Substitutions in a minibinder against sporulation protein YabP

The starting design was an 86-residue minibinder that laid its strands against sporulation protein YabP from Eubacteriales. Every complex described here was modelled and every outcome predicted from those models, with nothing measured.

Target sequence: MNDTNNRVPVKLNGQDVNIQNREKIKVTGVNDIIGFDETFVDIETELGKMLIRGEGLKIARLSLEQHELVINGYVYSCEYEDTNKNKKGIVGRIFR

Starting design: SLRERARAALLEALAEARVDPALFEPGVIERFVDAAVRAYFESSGEARDAVLRDGRRVHGFFWGSLVSLLVEEDGEFMQYSARLPN

Modelled complex:
Amino acid sequence: MNDTNNRVPVKLNGQDVNIQNREKIKVTGVNDIIGFDETFVDIETELGKMLIRGEGLKIARLSLEQHELVINGYVYSCEYEDTNKNKKGIVGRIFR
Amino acid sequence: SLRERARAALLEALAEARVDPALFEPGVIERFVDAAVRAYFESSGEARDAVLRDGRRVHGFFWGSLVSLLVEEDGEFMQYSARLPN
Repeated sequence: MNDTNNRVPVKLNGQDVNIQNREKIKVTGVNDIIGFDETFVDIETELGKMLIRGEGLKIARLSLEQHELVINGYVYSCEYEDTNKNKKGIVGRIFR
Repeated sequence: SLRERARAALLEALAEARVDPALFEPGVIERFVDAAVRAYFESSGEARDAVLRDGRRVHGFFWGSLVSLLVEEDGEFMQYSARLPN
């Protein structure tokens, strides 16, 4: 039971995306929230910019300390975007 | 007026968050209302940030007719939103 070399330690810069029944999405590795309405949520993550599209989207919980975002609503897609970014979120405006 | 409708939506979101408007420094609510009006009129996204007198952070996100607030509660942010009334 002492063989820690065979277990991957928890990485603070890792990311998971969990979509349950297309009615809830939980994203880890979230660094900032750029903007949102009921049809989209636009975020910065450890792995790049991410766009979540859907209907009736509502942020159920955001922890910038734990890098975790929970959204309720009907999920259409979750997409990484490898394009230029030009908008800053809460962290970008307050923390440099 | 559009401005009155934007204020009503903002006040509704604050009421849902149980945030007393008096916790804002003078002029801050009007700046949030201005942003909401701009976002509605120009069909663009706007954001404004504030620190309440009790130390909690509030981040306003305004898109179309939706007024959304992320209000800090015990190290996490919770969303409270309302739409501009017709």

Binder residues Phe61, Ser68, Leu70 and Gln79 gathered around target Phe36. In the binder's fourth strand, Phe77 made a backbone hydrogen bond with target Leu62, while Glu76 and Arg83 formed salt bridges with target Arg61 and Glu38, respectively. Binder Gly45, Asp49 and His59 reached the target's C-terminal stretch, from Lys87 to Ile94.

1. With p.Ala47Arg, the modelled interaction got much stronger. In the binder's first strand, alanine had only grazed target Arg93, whereas arginine formed a salt bridge with target Asp32 and a hydrogen bond to the backbone of Ile33. The pose shifted, and binder Gly45, Asp49 and His59 let go of target Lys87, Arg93 and Ile90. The new anchor apparently outweighed those losses, and the substitution was carried forward.

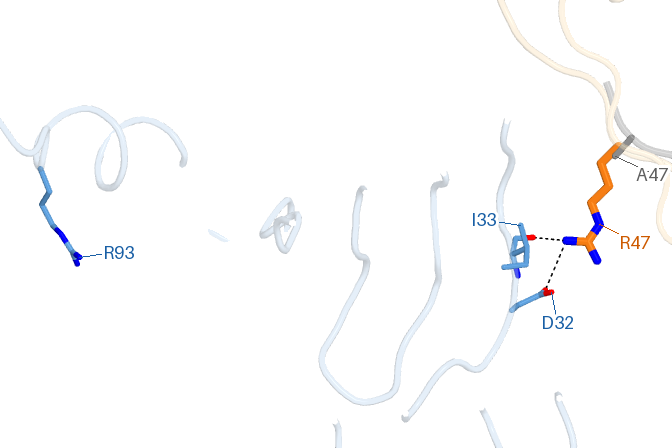
The p.Ala47Arg site, with the old side chain gray, the new one orange, and target Asp32, Ile33 and Arg93 blue. Throughout, dashed lines are the polar contacts of just the one model drawn; some don't hold up in repeat predictions, and the text doesn't count them.

2. The p.Leu66Tyr variant came out far behind the best design so far in the prediction. Leucine, in the third strand, had rested against target Asp37 and Glu38. Tyrosine kept only Glu38, adding a hydrogen bond to it, and binder Trp63 lost its packing against Asp37. The bulky ring may have disturbed its neighbours more than that bond could repay.

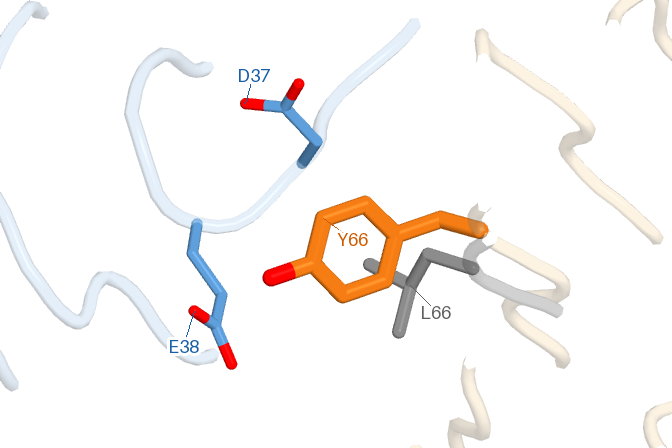
The p.Leu66Tyr substitution beside target Asp37 and Glu38.

3. The substitution p.Met78Tyr was predicted to be neutral. This fourth-strand methionine had just brushed target Ala60, and tyrosine lay against Arg61 instead. Aromatic rings often stack well with arginine, but this contact brought no evident gain, so methionine stayed.

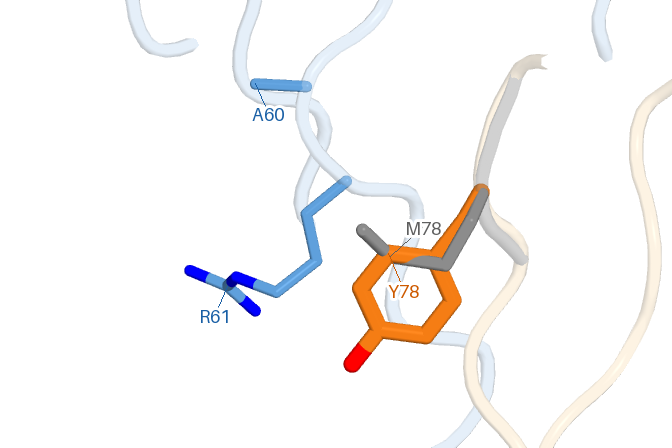
The p.Met78Tyr site with target Ala60 and Arg61, the old binder overlaid on the new pose.

4. With p.Leu66Arg, the modelled interaction became much weaker. Arginine traded leucine's contact with target Asp37 for a salt bridge to Glu38. Meanwhile, binder Arg83 lost its own bridge to Glu38, and binder Gln79 lost its packing against target Ile59. The two arginines probably competed for one carboxylate.

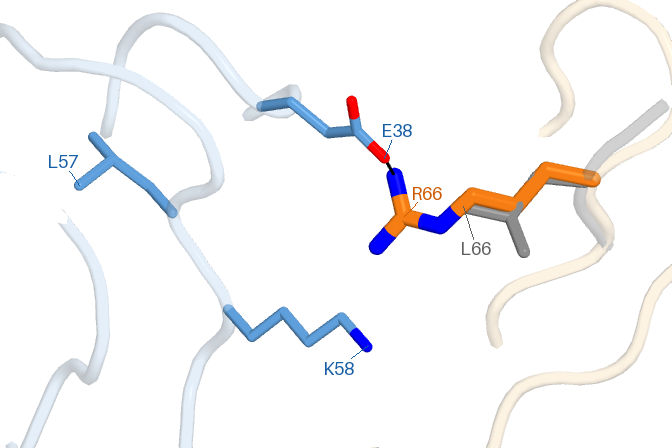
The p.Leu66Arg site with target Glu38, Leu57 and Lys58, the old binder overlaid on the new pose.

5. The p.Phe77Met substitution was predicted to be strongly deleterious. Phenylalanine had nestled against target Leu62 and Leu64 while pairing its backbone with Leu62. The methionine variant could not be placed reliably on the target. Since methionine offers the same backbone groups, the broad, rigid ring was probably what supported this pairing.

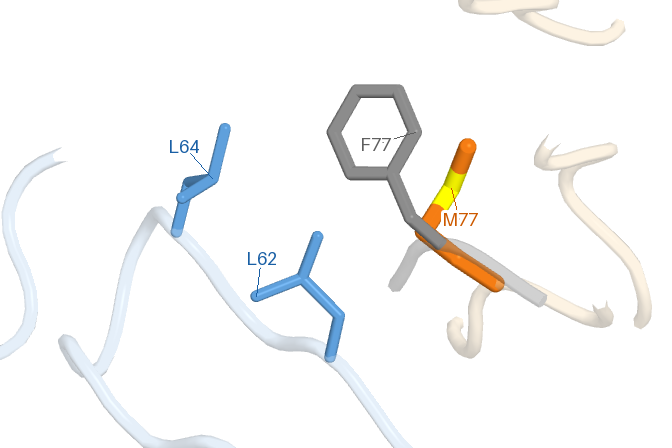
The p.Phe77Met substitution with target Leu62 and Leu64.

6. For p.Met78Arg, the prediction was essentially unchanged. Methionine's glancing contact with target Ala60 became a hydrogen bond to that residue's backbone, but the substitution was not kept. With tyrosine also neutral, position 78 seemed to contribute little through its side chain.

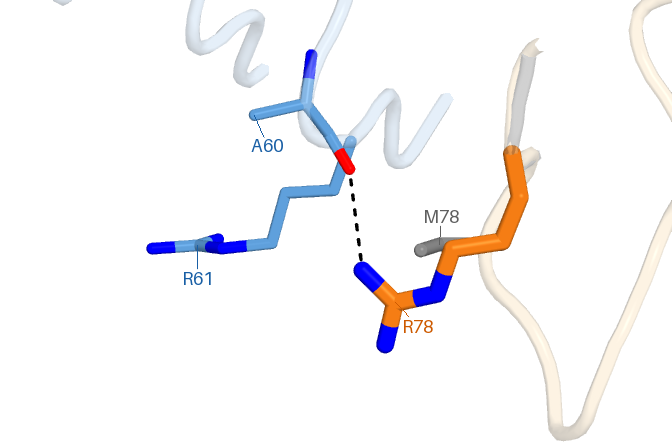
The p.Met78Arg substitution near target Ala60 and Arg61.

7. The p.Gly75Thr variant fell far behind in the prediction. Glycine sat in a binder loop, only skimming target Ser63, and threonine left the complex without a dependable arrangement. So faint a contact does not explain the result. The loop may need a backbone shape that glycine adopts easily and a branched residue resists.

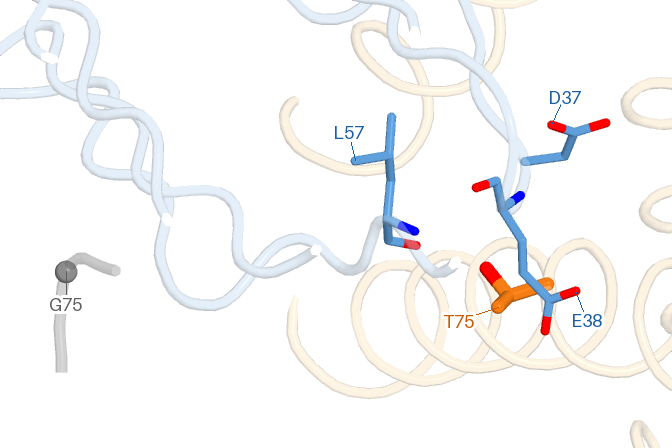
The p.Gly75Thr variant overlaid on the earlier design's pose, with target Asp37, Glu38 and Leu57.

8. With p.Ser68Met, the modelled interaction weakened sharply. The small third-strand serine had fitted against target Phe36, and no trustworthy placement emerged with methionine. Although a hydrophobic side chain looks attractive beside an aromatic ring, there was probably too little room.

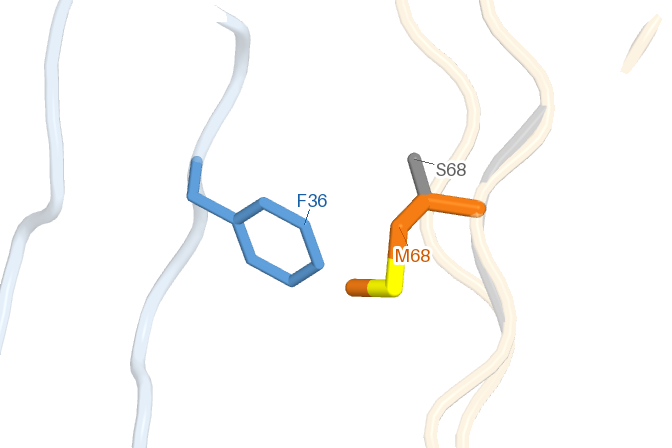
The p.Ser68Met variant overlaid on the earlier design's pose, with target Phe36.

9. The substitution p.Trp63Arg was predicted to be beneficial. Tryptophan, in the second strand, had touched and hydrogen-bonded to target Asp37. Arginine lay against both Asp37 and Phe40, where its positive charge plausibly suited the acid and its long side chain the ring. It joined Arg47 in the best design so far.

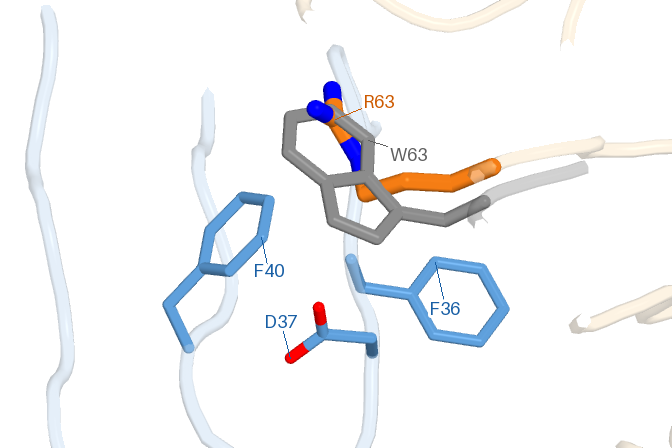
The p.Trp63Arg substitution with target Phe36, Asp37 and Phe40.

10. The p.His59Met variant came out ahead in the prediction. This second-strand histidine no longer had a consistent target partner, and methionine made only light contact with target Asp32 and Leu62. Packing against target Arg61 passed from binder Met78 to Glu76. These small changes do not clearly explain the gain, but Met59 was carried forward.

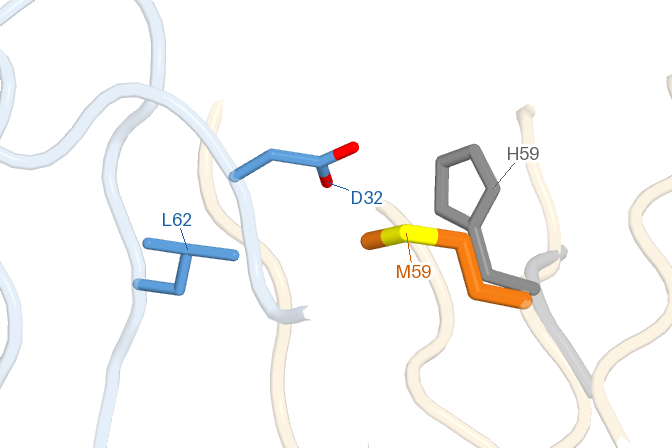
The p.His59Met substitution with target Asp32 and Leu62.

11. With p.Glu76Met, the modelled interaction held about level. Methionine gave up glutamate's salt bridge to target Arg61, but still leaned on that residue and also reached Ser63. Either the added packing compensated or the charge pair was worth little. Glutamate was retained.

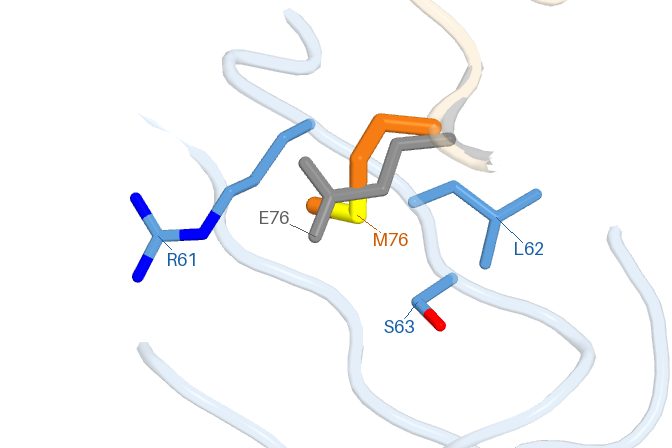
The p.Glu76Met substitution alongside target Arg61, Leu62 and Ser63.

12. The p.Leu70Ile substitution was predicted to be highly deleterious. Leucine, in the third strand, had spanned target Phe36 and Ile59, whereas isoleucine reached only Phe36. The two side chains are equal in size and similarly hydrophobic, so the position of the branch probably mattered.

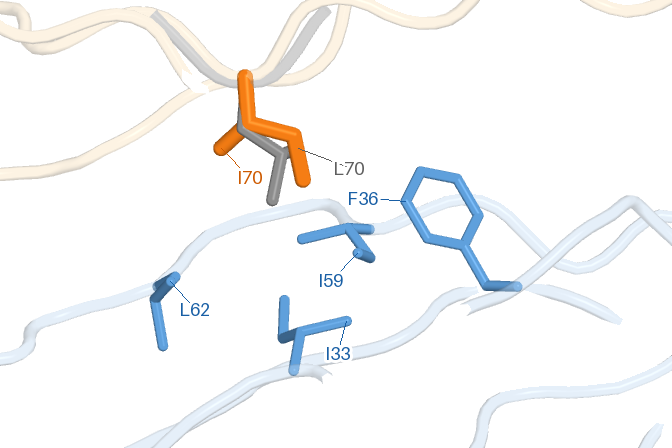
The p.Leu70Ile substitution among target Ile33, Phe36, Ile59 and Leu62.

13. The p.Phe61Trp variant came out behind in the prediction. Tryptophan kept this second-strand position's contacts with target Ile33, Gly35 and Phe36 and added Ile34, while binder Gln79 gained a backbone pairing with target Ile59. However, binder Arg47 lost its hydrogen bond to Ile33, suggesting that the larger ring unsettled a more valuable contact.

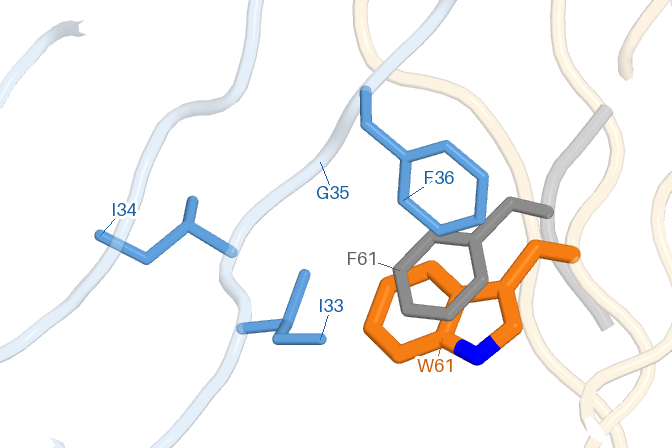
The p.Phe61Trp substitution with target Ile33, Ile34, Gly35 and Phe36.

14. The substitution p.Leu66Met made no real difference to the prediction. Leucine's contact with target Asp37 gave way to a light touch on Glu38, and leucine was kept. Losing Asp37 was therefore unlikely to explain the tyrosine and arginine results, which more plausibly reflected their bulk or polar ends.

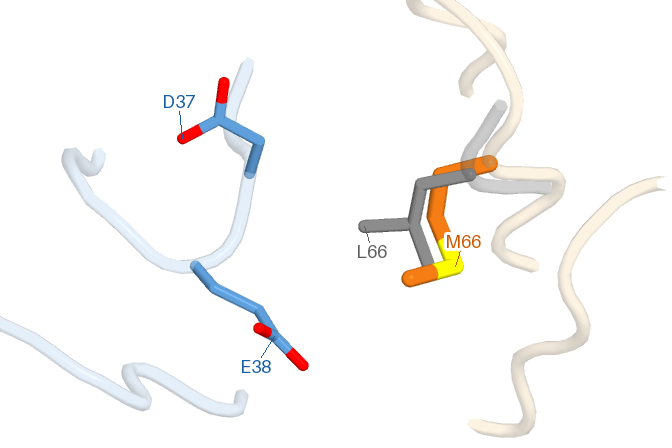
The p.Leu66Met substitution beside target Asp37 and Glu38.

15. With p.Ser68Trp, the modelled interaction got far weaker. Tryptophan touched target Phe36, as serine had, and extended to Asp37. Binder Leu66 lost its contact with Asp37, however, and binder Arg83 its salt bridge to target Glu38. As with methionine here, crowding was the likely cause.

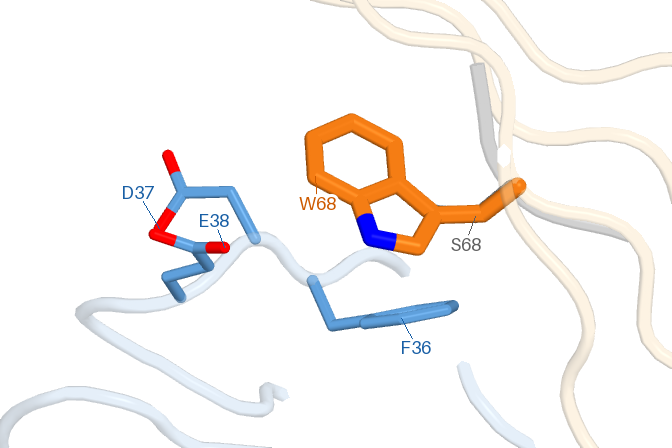
The p.Ser68Trp substitution with target Phe36, Asp37 and Glu38.

16. The p.Ala22Asp variant finished level with the best design so far in the prediction. Neither residue at this binder loop position made lasting contact with the target, so the added charge presumably had nothing to act on. Alanine stayed.

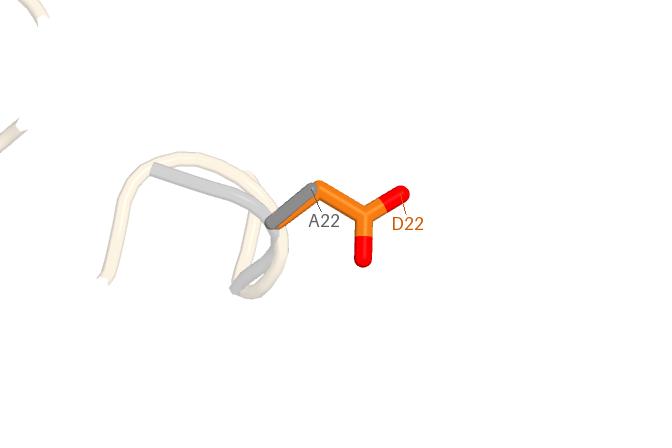
The p.Ala22Asp site, with no target residue close enough to be drawn.

17. The substitution p.Gln79Ala was predicted to be deleterious. From the fourth strand, glutamine had lain across target Phe36, Lys58 and Ile59 and hydrogen-bonded to the Ile59 backbone. Alanine preserved only the packing with Ile59, and binder Glu76 lost its packing against target Arg61. Both glutamine's reach and its amide probably contributed.

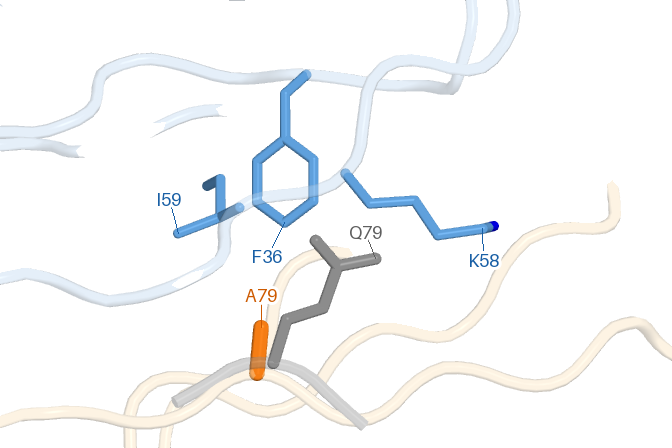
The p.Gln79Ala substitution with target Phe36, Lys58 and Ile59.

18. The p.Gln79Tyr variant landed far behind in the prediction. Tyrosine still met target Phe36 and Ile59, but lacked glutamine's Lys58 contact and hydrogen bond, and binder Leu70 came away from Phe36. Disturbing that neighbour may explain why a large ring cost more than alanine did.

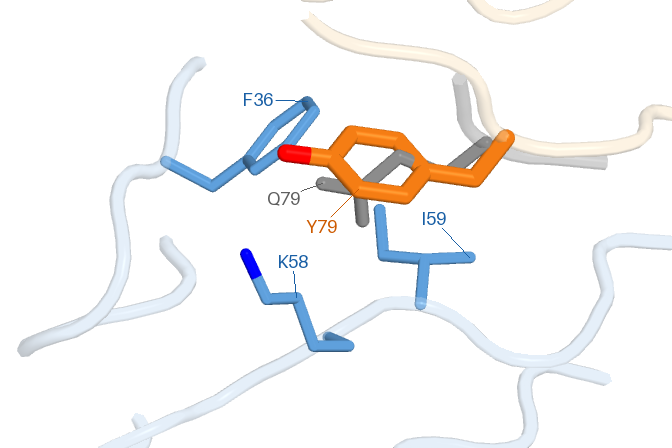
The p.Gln79Tyr substitution with target Phe36, Lys58 and Ile59.

The best design overall was p.Ala47Arg/p.His59Met/p.Trp63Arg. It came out far ahead of the start in the prediction, with a confidently modelled interface in which binder Arg63 also formed a salt bridge with target Asp37.

Final design: SLRERARAALLEALAEARVDPALFEPGVIERFVDAAVRAYFESSGERRDAVLRDGRRVMGFFRGSLVSLLVEEDGEFMQYSARLPN

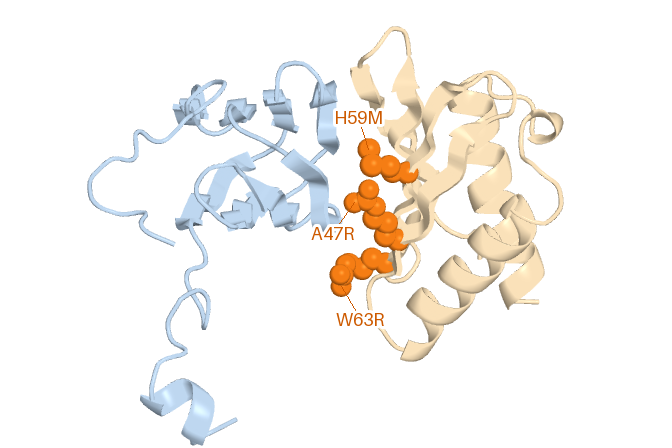
The whole final complex, with the target pale blue, the binder pale orange and the side chains of p.Ala47Arg/p.His59Met/p.Trp63Arg as orange spheres.

Against YabP, the predictions favored a closely fitted core around target Phe36, Ile59 and Leu62. On the binder, that meant phenylalanine at 61 and 77, leucine at 70, a small serine at 68, and glutamine at 79 to bond with the target backbone. Around this core, they favored arginines at binder positions 47, 63 and 83, paired with target Asp32, Asp37 and Glu38, although position 83 was never varied. Methionine was preferred to histidine at 59, and glycine to threonine at 75. Position 66 suited a moderate nonpolar side chain, while 22, 76 and 78 tolerated what was tried.

The changes to avoid, by these predictions, were extra bulk at binder positions 61, 68 or 79, trimming Gln79, moving the branch at 70, removing the ring at 77, and placing tyrosine or arginine at 66. Several of these added a contact of their own but cost a neighbour one, so each substitution is best judged across the whole modelled interface.